# Mutating a nanobody against a bacterial DUF721 domain-containing protein

The target is a bacterial DUF721 domain-containing protein: MLAWPLACGHAVSKRTRAVDFAQGILRVEVPDAGWRTELQVLAPRYLAVMNRYTSESVKRIEFVTRPEQVQR

The starting nanobody, numbered sequentially along its chain: QVQLVESGGGLVQSGDSLRLSCTASGRTISGYAMGWYRQAPGKRRELVADISSLGGTNYADSVKGRFTISRDNTKDTVYLQMNSLKPEDTAVYYCNARNFERDLEYWGKGTQVTVSS

Predicted starting complex, target first:
């Protein structure tokens, strides 16, 4: 989970959050479906960075949109 | 700096088809995720369809099977083919371009689509 900001960079890390890591699967919460669609395309690069510079072994990234938002 | 110009909106009848275009100038759309959003009076702007920088698509449930998003990077243009239009599709439609890693986002001015019964 700590490797995610290193891989995705400042702009992406400000809008996303690593929420779970189990069995090699990193789950990252994103604001909407547009974020999910584009980050899925970029995921191979993020995986390579995370696994190159950390001791954590990440097999894949699952991007999830927030299921509900309460807007105030 | 990217400037987005929508075209193809108008007044049509229920069941008609309409094709929206959004052409970018100032920069190529290569590397940008592109999207169509719509906003009806008194409602929030909602995603209609988006297409990733490499062509992956996503649609709102309300338009699946009726609308198709596509892109032509050689013309810096994104399209929305809208078939089987319904009165509930009436809205201002906005083109959006985003580069998430560079924190860049651009919006078009919108084009009105009105579907009468």
């Amino acid at each position: 989970m700590l490797a995610w900001p290193l891989a995705c960079g400042h702009a992406v890390s400000k809008r996303t959050r690593a929420v779970d890591f189990a069995q090699g699967i990193l789950r990252v919460e994103v604001p909407d479906a547009g974020w999910r669609t584009e980050l899925q395309v970029l995921a191979p690069r993020y995986l390579a960075v995370m696994n190159r510079y950390t001791s954590e072994s990440v097999k894949r990234i699952e991007f999830v949109t927030r299921p509900e938002q309460v807007q105030r | 700096q990217v400037q987005l110009v929508e075209s193809g909106g108008g007044l049509v009848q229920s069941g008609d088809s309409l094709r929206l275009s959004c052409t970018a100038s100032g920069r190529t759309i290569s590397g940008y995720a592109m999207g169509w959003y719509r906003q009806a009076p008194g409602k929030r702007r909602e995603l209609v369809a988006d297409i990733s920088s490499l062509g992956g698509t996503n649609y709102a449930d309300s338009v699946k099977g009726r609308f198709t998003i596509s892109r032509d990077n050689t013309k810096d243009t994104v399209y929305l083919q809208m078939n089987s239009l319904k009165p509930e599709d009436t809205a201002v439609y906005y083109c959006n371009a985003r580069n998430f890693e560079r924190d860049l986002e651009y919006w078009g001015k919108g084009t009105q689509v009105t579907v009468s019964s």

Nothing here is measured: all structures and effects on binding are a model's predictions.

## Step 1: G56Q

The binder's G56, in CDR2, only grazes target T37. What does G56Q do?

The mutation is computed to be favorable and enters the baseline, the best design so far. Q56 rests against target T37 and V41, probably covering helix surface that glycine, with no side chain, cannot reach.

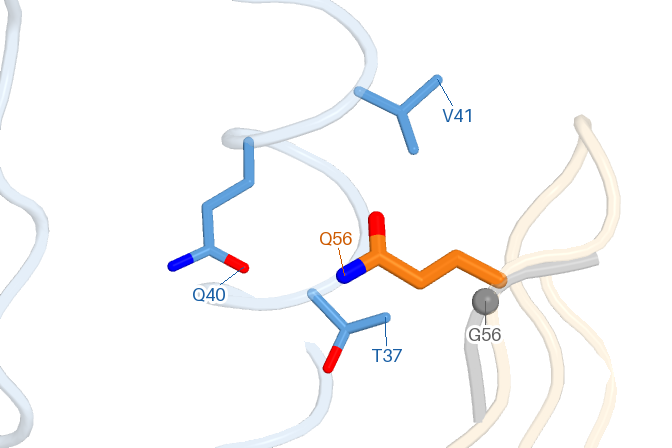
G56Q beside target T37, Q40 and V41, with the old side chain gray, the new one orange and target residues blue. Dashes in these pictures mark polar contacts in a single prediction; a bond that most other predictions lack is treated as absent in the text.

## Step 2: D50F

D50, also in CDR2, has no lasting contact with the target. How does D50F fare?

It outperforms the baseline in silico by a wide margin and is kept. F50 lies against target G34 and T37, while binder R98 now sits near the like-charged target R15. A glycine leaves a shallow patch on a helix, and a flat, nonpolar ring plausibly covers it better than a short carboxylate can.

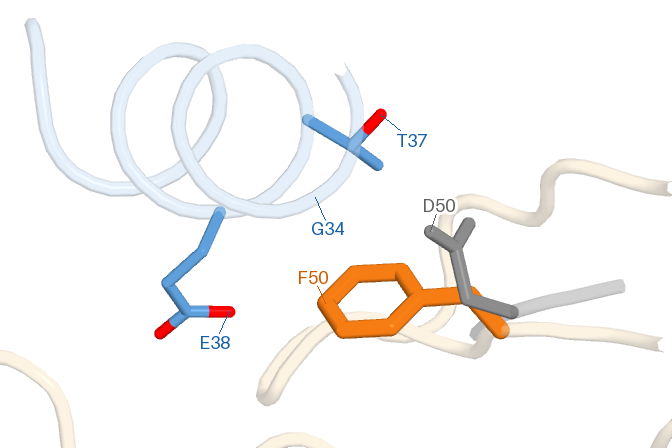
D50F with target G34, T37 and E38.

## Step 3: E101Y

In CDR3, E101 touches target V12, L42 and Y46, forms a salt bridge with R45 and hydrogen-bonds to Y46. What follows from E101Y?

The variant underperforms badly in silico and is dropped. No reliable bound arrangement emerges, so its contacts are unknown. Tyrosine is bulkier and neutral, and losing the charge pairing with target R45 is a likely cause.

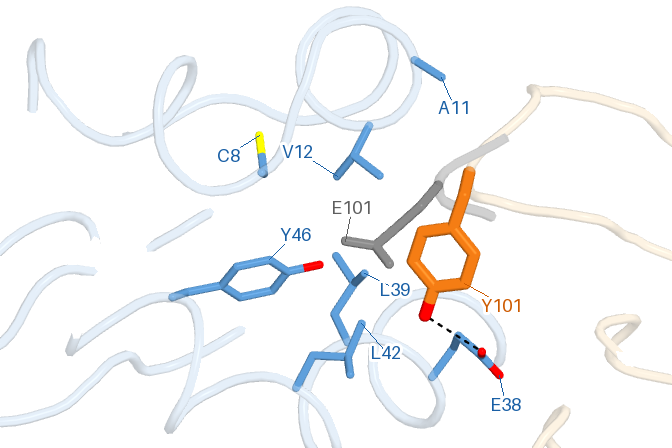
E101Y among target residues including V12, L42 and Y46.

## Step 4: L54G/E101F

L54 in CDR2 leans on target V41, and E101 pairs with target R45 and Y46. What happens with L54G/E101F?

The pair is computed to be strongly unfavorable, and the model cannot place the binder with confidence. Glycine removes a nonpolar side chain, while phenylalanine can make neither of glutamate's polar bonds. Either or both could be responsible, and neither is kept.

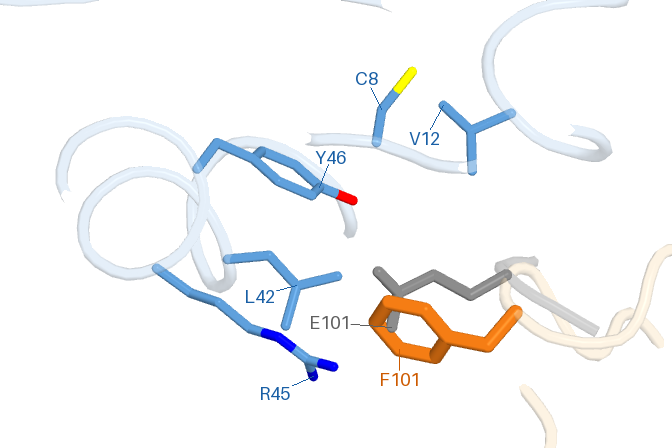
E101F with target C8, V12, L42, R45 and Y46.

## Step 5: L54S/F100E

The CDR3 ring of F100 contacts target G34, W35 and E38, while L54 meets target V41. How does L54S/F100E compare?

It underperforms severely in silico, yields no dependable complex and is discarded. Both mutations make nonpolar positions polar, and E100 could also repel target E38, but their shares cannot be separated.

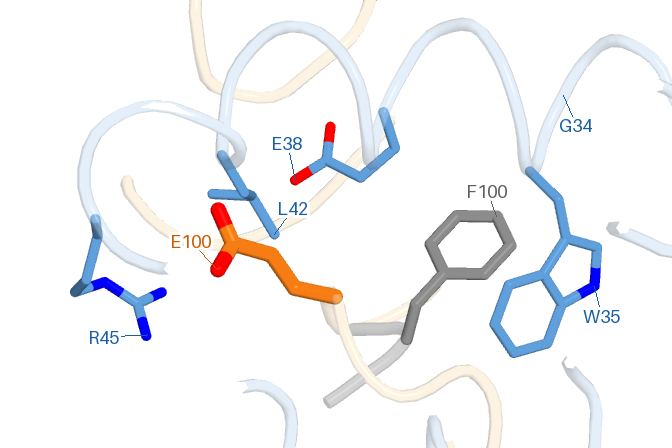
F100E laid onto the baseline's pose, with target G34, W35, E38, L42 and R45.

## Step 6: S53R

S53 in CDR2 hydrogen-bonds to target E38 through both backbone and side chain. What is the effect of S53R?

It is computed to be unfavorable, so serine stays. R53 retains the backbone bond, forms a salt bridge with E38 and lies along target E38 and L42. Binder F50 gains contact with E38, while F100 loses target G34. The new contacts do not explain the decline, though burying and ordering a long, charged side chain may cost more than the ion pair returns.

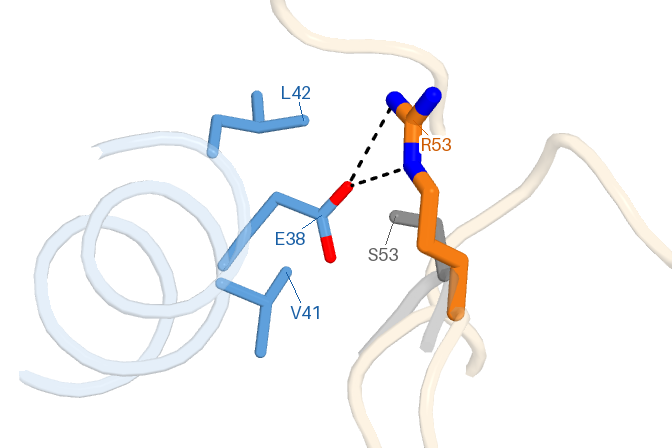
S53R with target E38, V41 and L42.

## Step 7: D103I

D103 in CDR3 makes only glancing contact with target A11. Does D103I matter?

The mutation is computed to be highly unfavorable and is rejected, with no trustworthy placement of the binder. So faint a contact cannot account for this. Aspartate might support the loop's shape or complement the nearby positive charges of target K14 and R15.

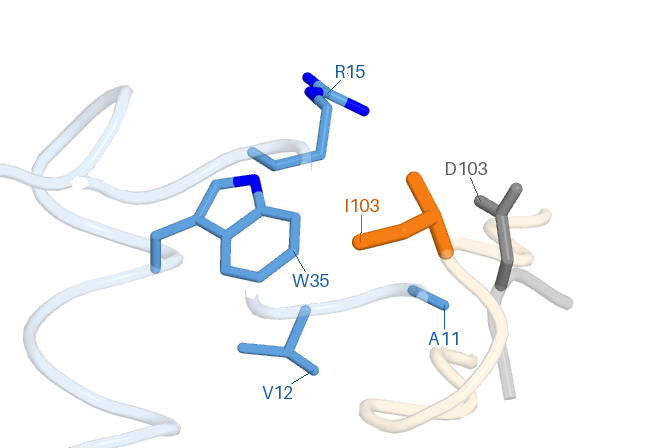
D103I with target A11, V12, R15 and W35.

## Step 8: L54K/E101S

Binder L54 covers target V41, and E101 bonds with target R45 and Y46. What comes of L54K/E101S?

In silico it greatly underperforms the baseline, which stands. The bound geometry is uncertain. Lysine would put a charge against valine, and serine lacks glutamate's reach and charge, so both are plausible causes.

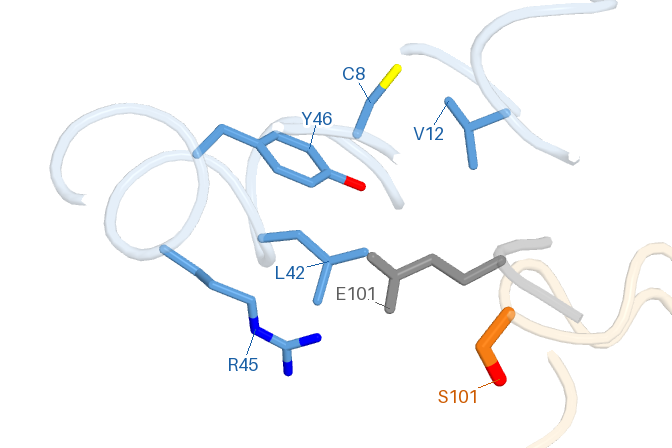
E101S with target C8, V12, L42, R45 and Y46.

## Step 9: E101K

Binder E101 lies against target V12, L42 and Y46, its charge paired with R45. How does E101K perform?

The charge reversal is computed to be very unfavorable, gives no credible pose and is set aside. Lysine could repel R45. Since neutral tyrosine also does poorly, the shared problem is probably the missing carboxylate.

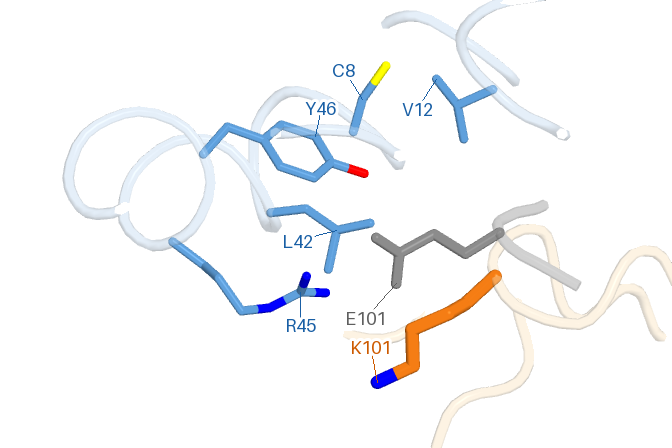
E101K laid onto the baseline's pose, with target C8, V12, L42, R45 and Y46.

## Step 10: F50N

Binder F50 covers target G34 and T37. Where does F50N leave the design?

It underperforms in silico, and F50 is retained. N50 just brushes G34, binder S52 loses its contact with target E38, and binder R98 is no longer close to target R15. Like aspartate, asparagine seems too small and polar to cover this patch.

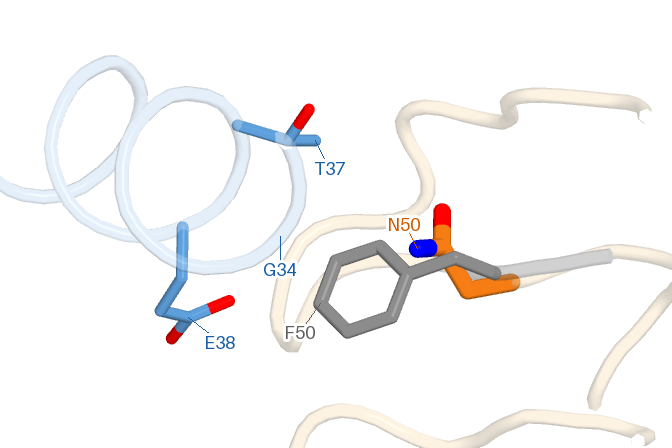
F50N with target G34, T37 and E38.

## Step 11: L54V

Binder L54 has target V41 as its partner. What difference does L54V make?

This conservative mutation is computed to be strongly unfavorable, so leucine remains. V54 still touches V41, but binder S52 no longer does. That modest shift hardly explains the size of the effect. Valine is shorter and branches next to the backbone, which may disturb how CDR2 sits.

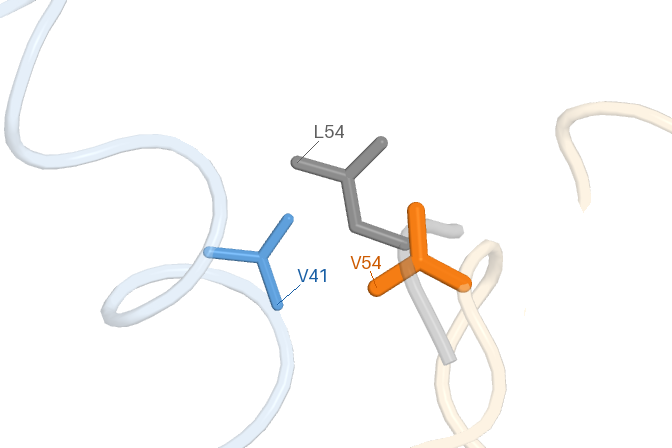
L54V with target V41.

## Step 12: R98Y

R98 in CDR3 sits close to another positive side chain, target R15. What does R98Y bring?

The variant underperforms heavily in silico and is not kept, and the model settles on no clear complex. Relieving a repulsion would be expected to help, so the contact offers no explanation. Arginine may have a structural role in CDR3, or the rigid ring may not fit.

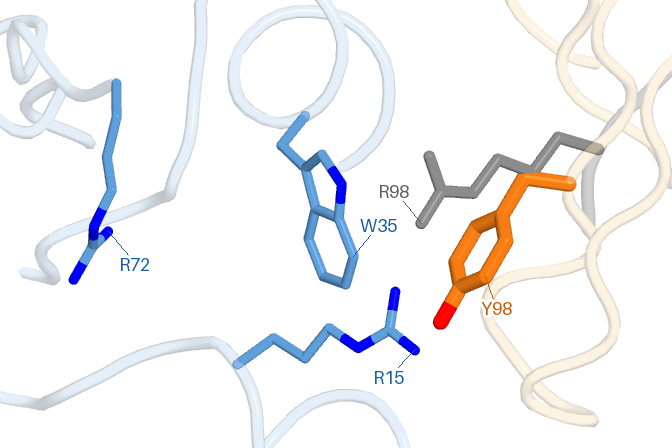
R98Y with target R15, W35 and R72.

## Step 13: N58F

N58 in CDR2 skims target A33 and T37. How does the design respond to N58F?

It outperforms the baseline in silico, and F58 is carried forward. The ring settles on target A33, whose small nonpolar side chain probably suits phenylalanine better than a polar amide.

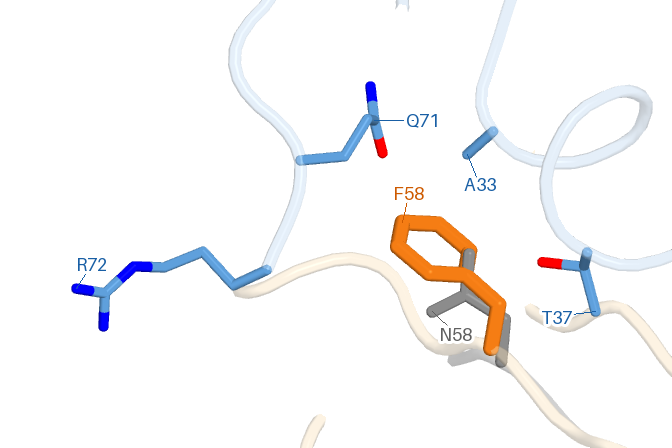
N58F with target A33, T37, Q71 and R72.

## Step 14: F58R

With binder F58 resting on target A33, what does F58R do?

The mutation is computed to be unfavorable, and phenylalanine stays. R58 contacts target T37 instead of A33, and binder S52 loses T37. Together with the asparagine result, this suggests that nonpolar cover of target A33 is what counts here.

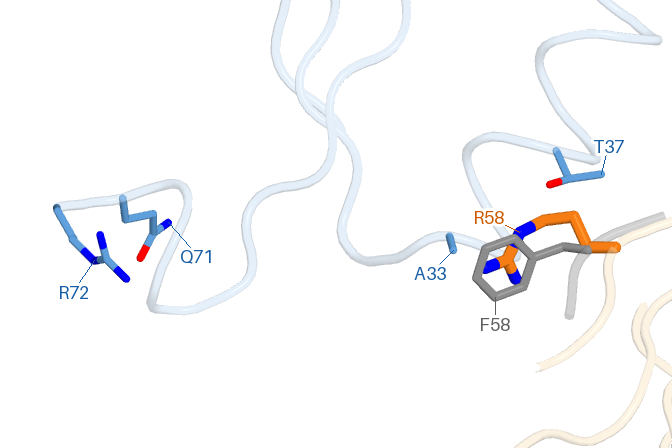
F58R with target A33, T37, Q71 and R72.

## Step 15: L54S/Q56R

Binder L54 and Q56 both touch target V41, and Q56 also meets T37. What is the result of L54S/Q56R?

The pair underperforms sharply in silico and is dropped. R56 keeps glutamine's partners and adds packing and a hydrogen bond with target Q40. However, S54 scarcely reaches V41, and binder S52 loses T37 and V41. Step 11 makes the loss of leucine a likely cause, although Q56R is not tested alone.

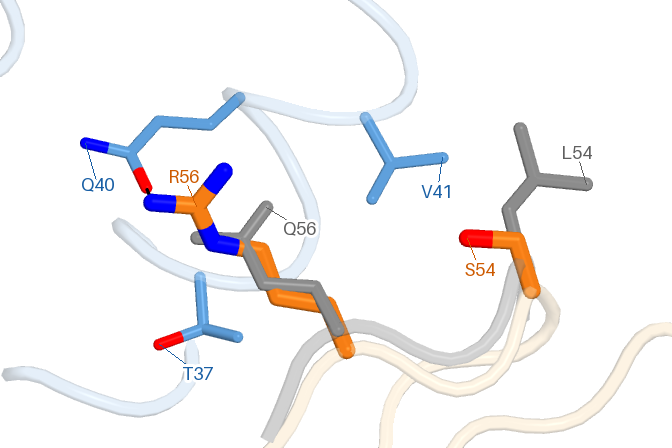
L54S/Q56R with target T37, Q40 and V41.

## Step 16: S52Y/F100V

S52 in CDR2 nestles against target T37, E38 and V41, and F100 against target G34, W35 and E38. How does S52Y/F100V turn out?

The combination is computed to be highly unfavorable, leaving the baseline intact. Y52 keeps serine's partners and hydrogen-bonds to T37, while V100 touches W35 and E38 and makes a backbone hydrogen bond to E38. Yet binder F50 loses G34 and T37, and S53 loses its backbone bond to E38. Tyrosine may push its neighbors off the helix, though the smaller side chain at 100 could also contribute.

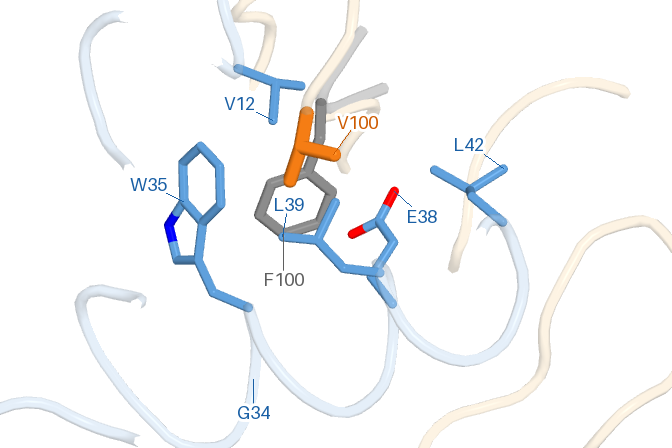
F100V with target residues including G34, W35 and E38.

## Step 17: F100N

Binder F100 spans target G34, W35 and E38. What about F100N on its own?

It underperforms by a large margin in silico, has no well-defined bound position and is rejected. A small amide presumably cannot replace the broad aromatic surface that meets W35.

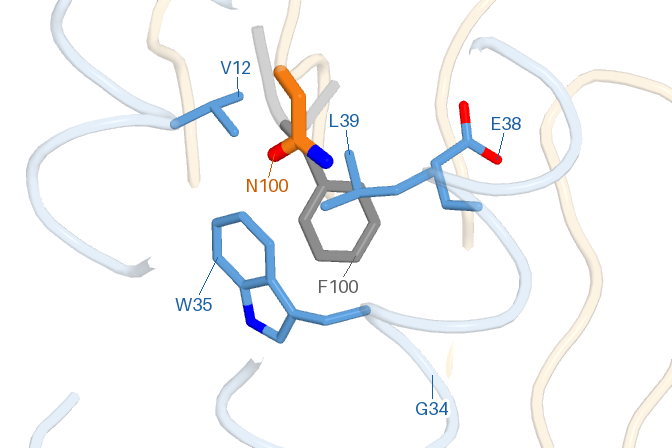
F100N with target V12, G34, W35, E38 and L39.

## Step 18: T57P

T57 in CDR2 has only marginal contact with target T37. What does T57P change?

The variant performs about level with the baseline in silico, and T57 stays. P57 makes no persistent target contact, suggesting that this side chain contributes little and that the backbone tolerates proline.

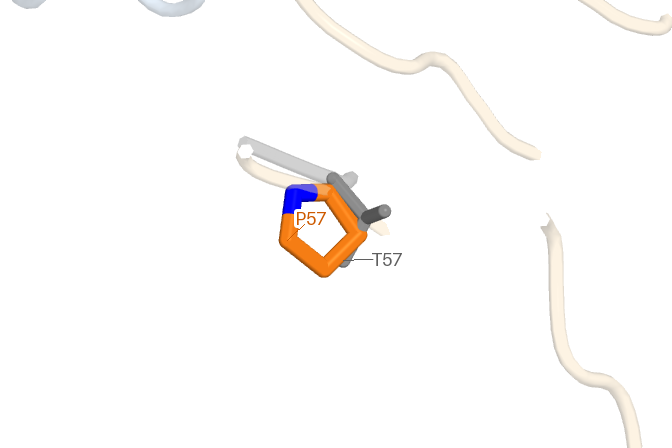
T57P, with no target residue near enough to be drawn.

## Step 19: T28S/S53H

T28 in CDR1 has no stable target contact, while S53 hydrogen-bonds to target E38. How does T28S/S53H fare?

The pair is computed to be favorable, and both mutations are kept. S28 stays out of contact. H53 preserves the backbone and side-chain hydrogen bonds to E38 and adds packing on target E38 and L42. Histidine may gain the surface that arginine reaches without the same length and charge. It is the likelier contributor, but neither mutation is tested alone.

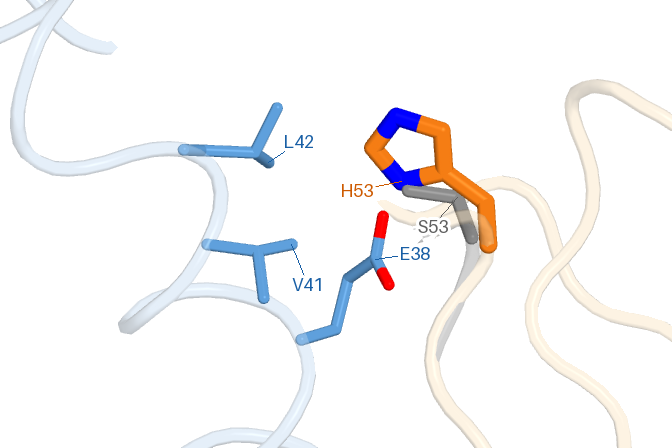
S53H with target E38, V41 and L42.

## T28S/D50F/S53H/G56Q/N58F together

The best design overall carries these five mutations: QVQLVESGGGLVQSGDSLRLSCTASGRSISGYAMGWYRQAPGKRRELVAFISHLGQTFYADSVKGRFTISRDNTKDTVYLQMNSLKPEDTAVYYCNARNFERDLEYWGKGTQVTVSS

It far outperforms the starting nanobody in silico, and its interface is predicted with confidence.

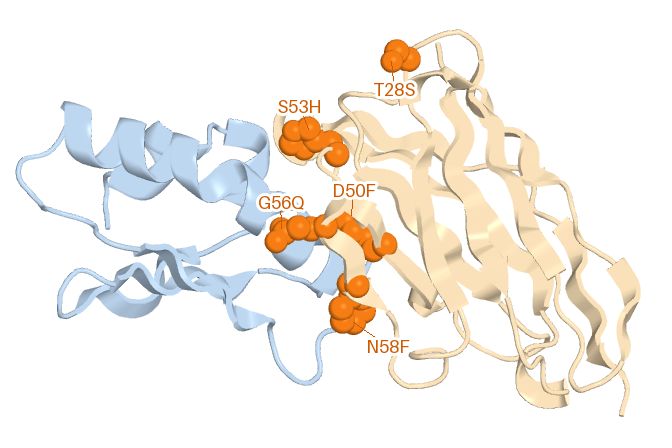
The whole final complex, with the target pale blue, the binder pale orange and side chains that differ from the start as orange spheres.

## What this target wants from a binder

The predictions favor a CDR2 that covers the target helix from A33 to L42. That means aromatic rings at binder 50 and 58, over target G34/T37 and A33 respectively, leucine at 54 against target V41, and glutamine at 56 across T37 and V41. Position 53 does best with a compact hydrogen-bonding partner for target E38, and 52 with a small side chain, although the evidence for H53 and S52 comes from paired mutations.

In CDR3, they favor phenylalanine at 100 against target W35 and E38, and glutamate at 101 for target R45 and Y46. R98 and D103 are also worth preserving. In the final model, R98 rests on target W35 despite remaining near R15, and D103 forms a salt bridge with target K14.

The predictions argue against removing the negative charge at binder 101 or 103, shortening L54, replacing the rings at 50, 58 or 100 with polar side chains, and placing arginine at 53 or tyrosine at 98.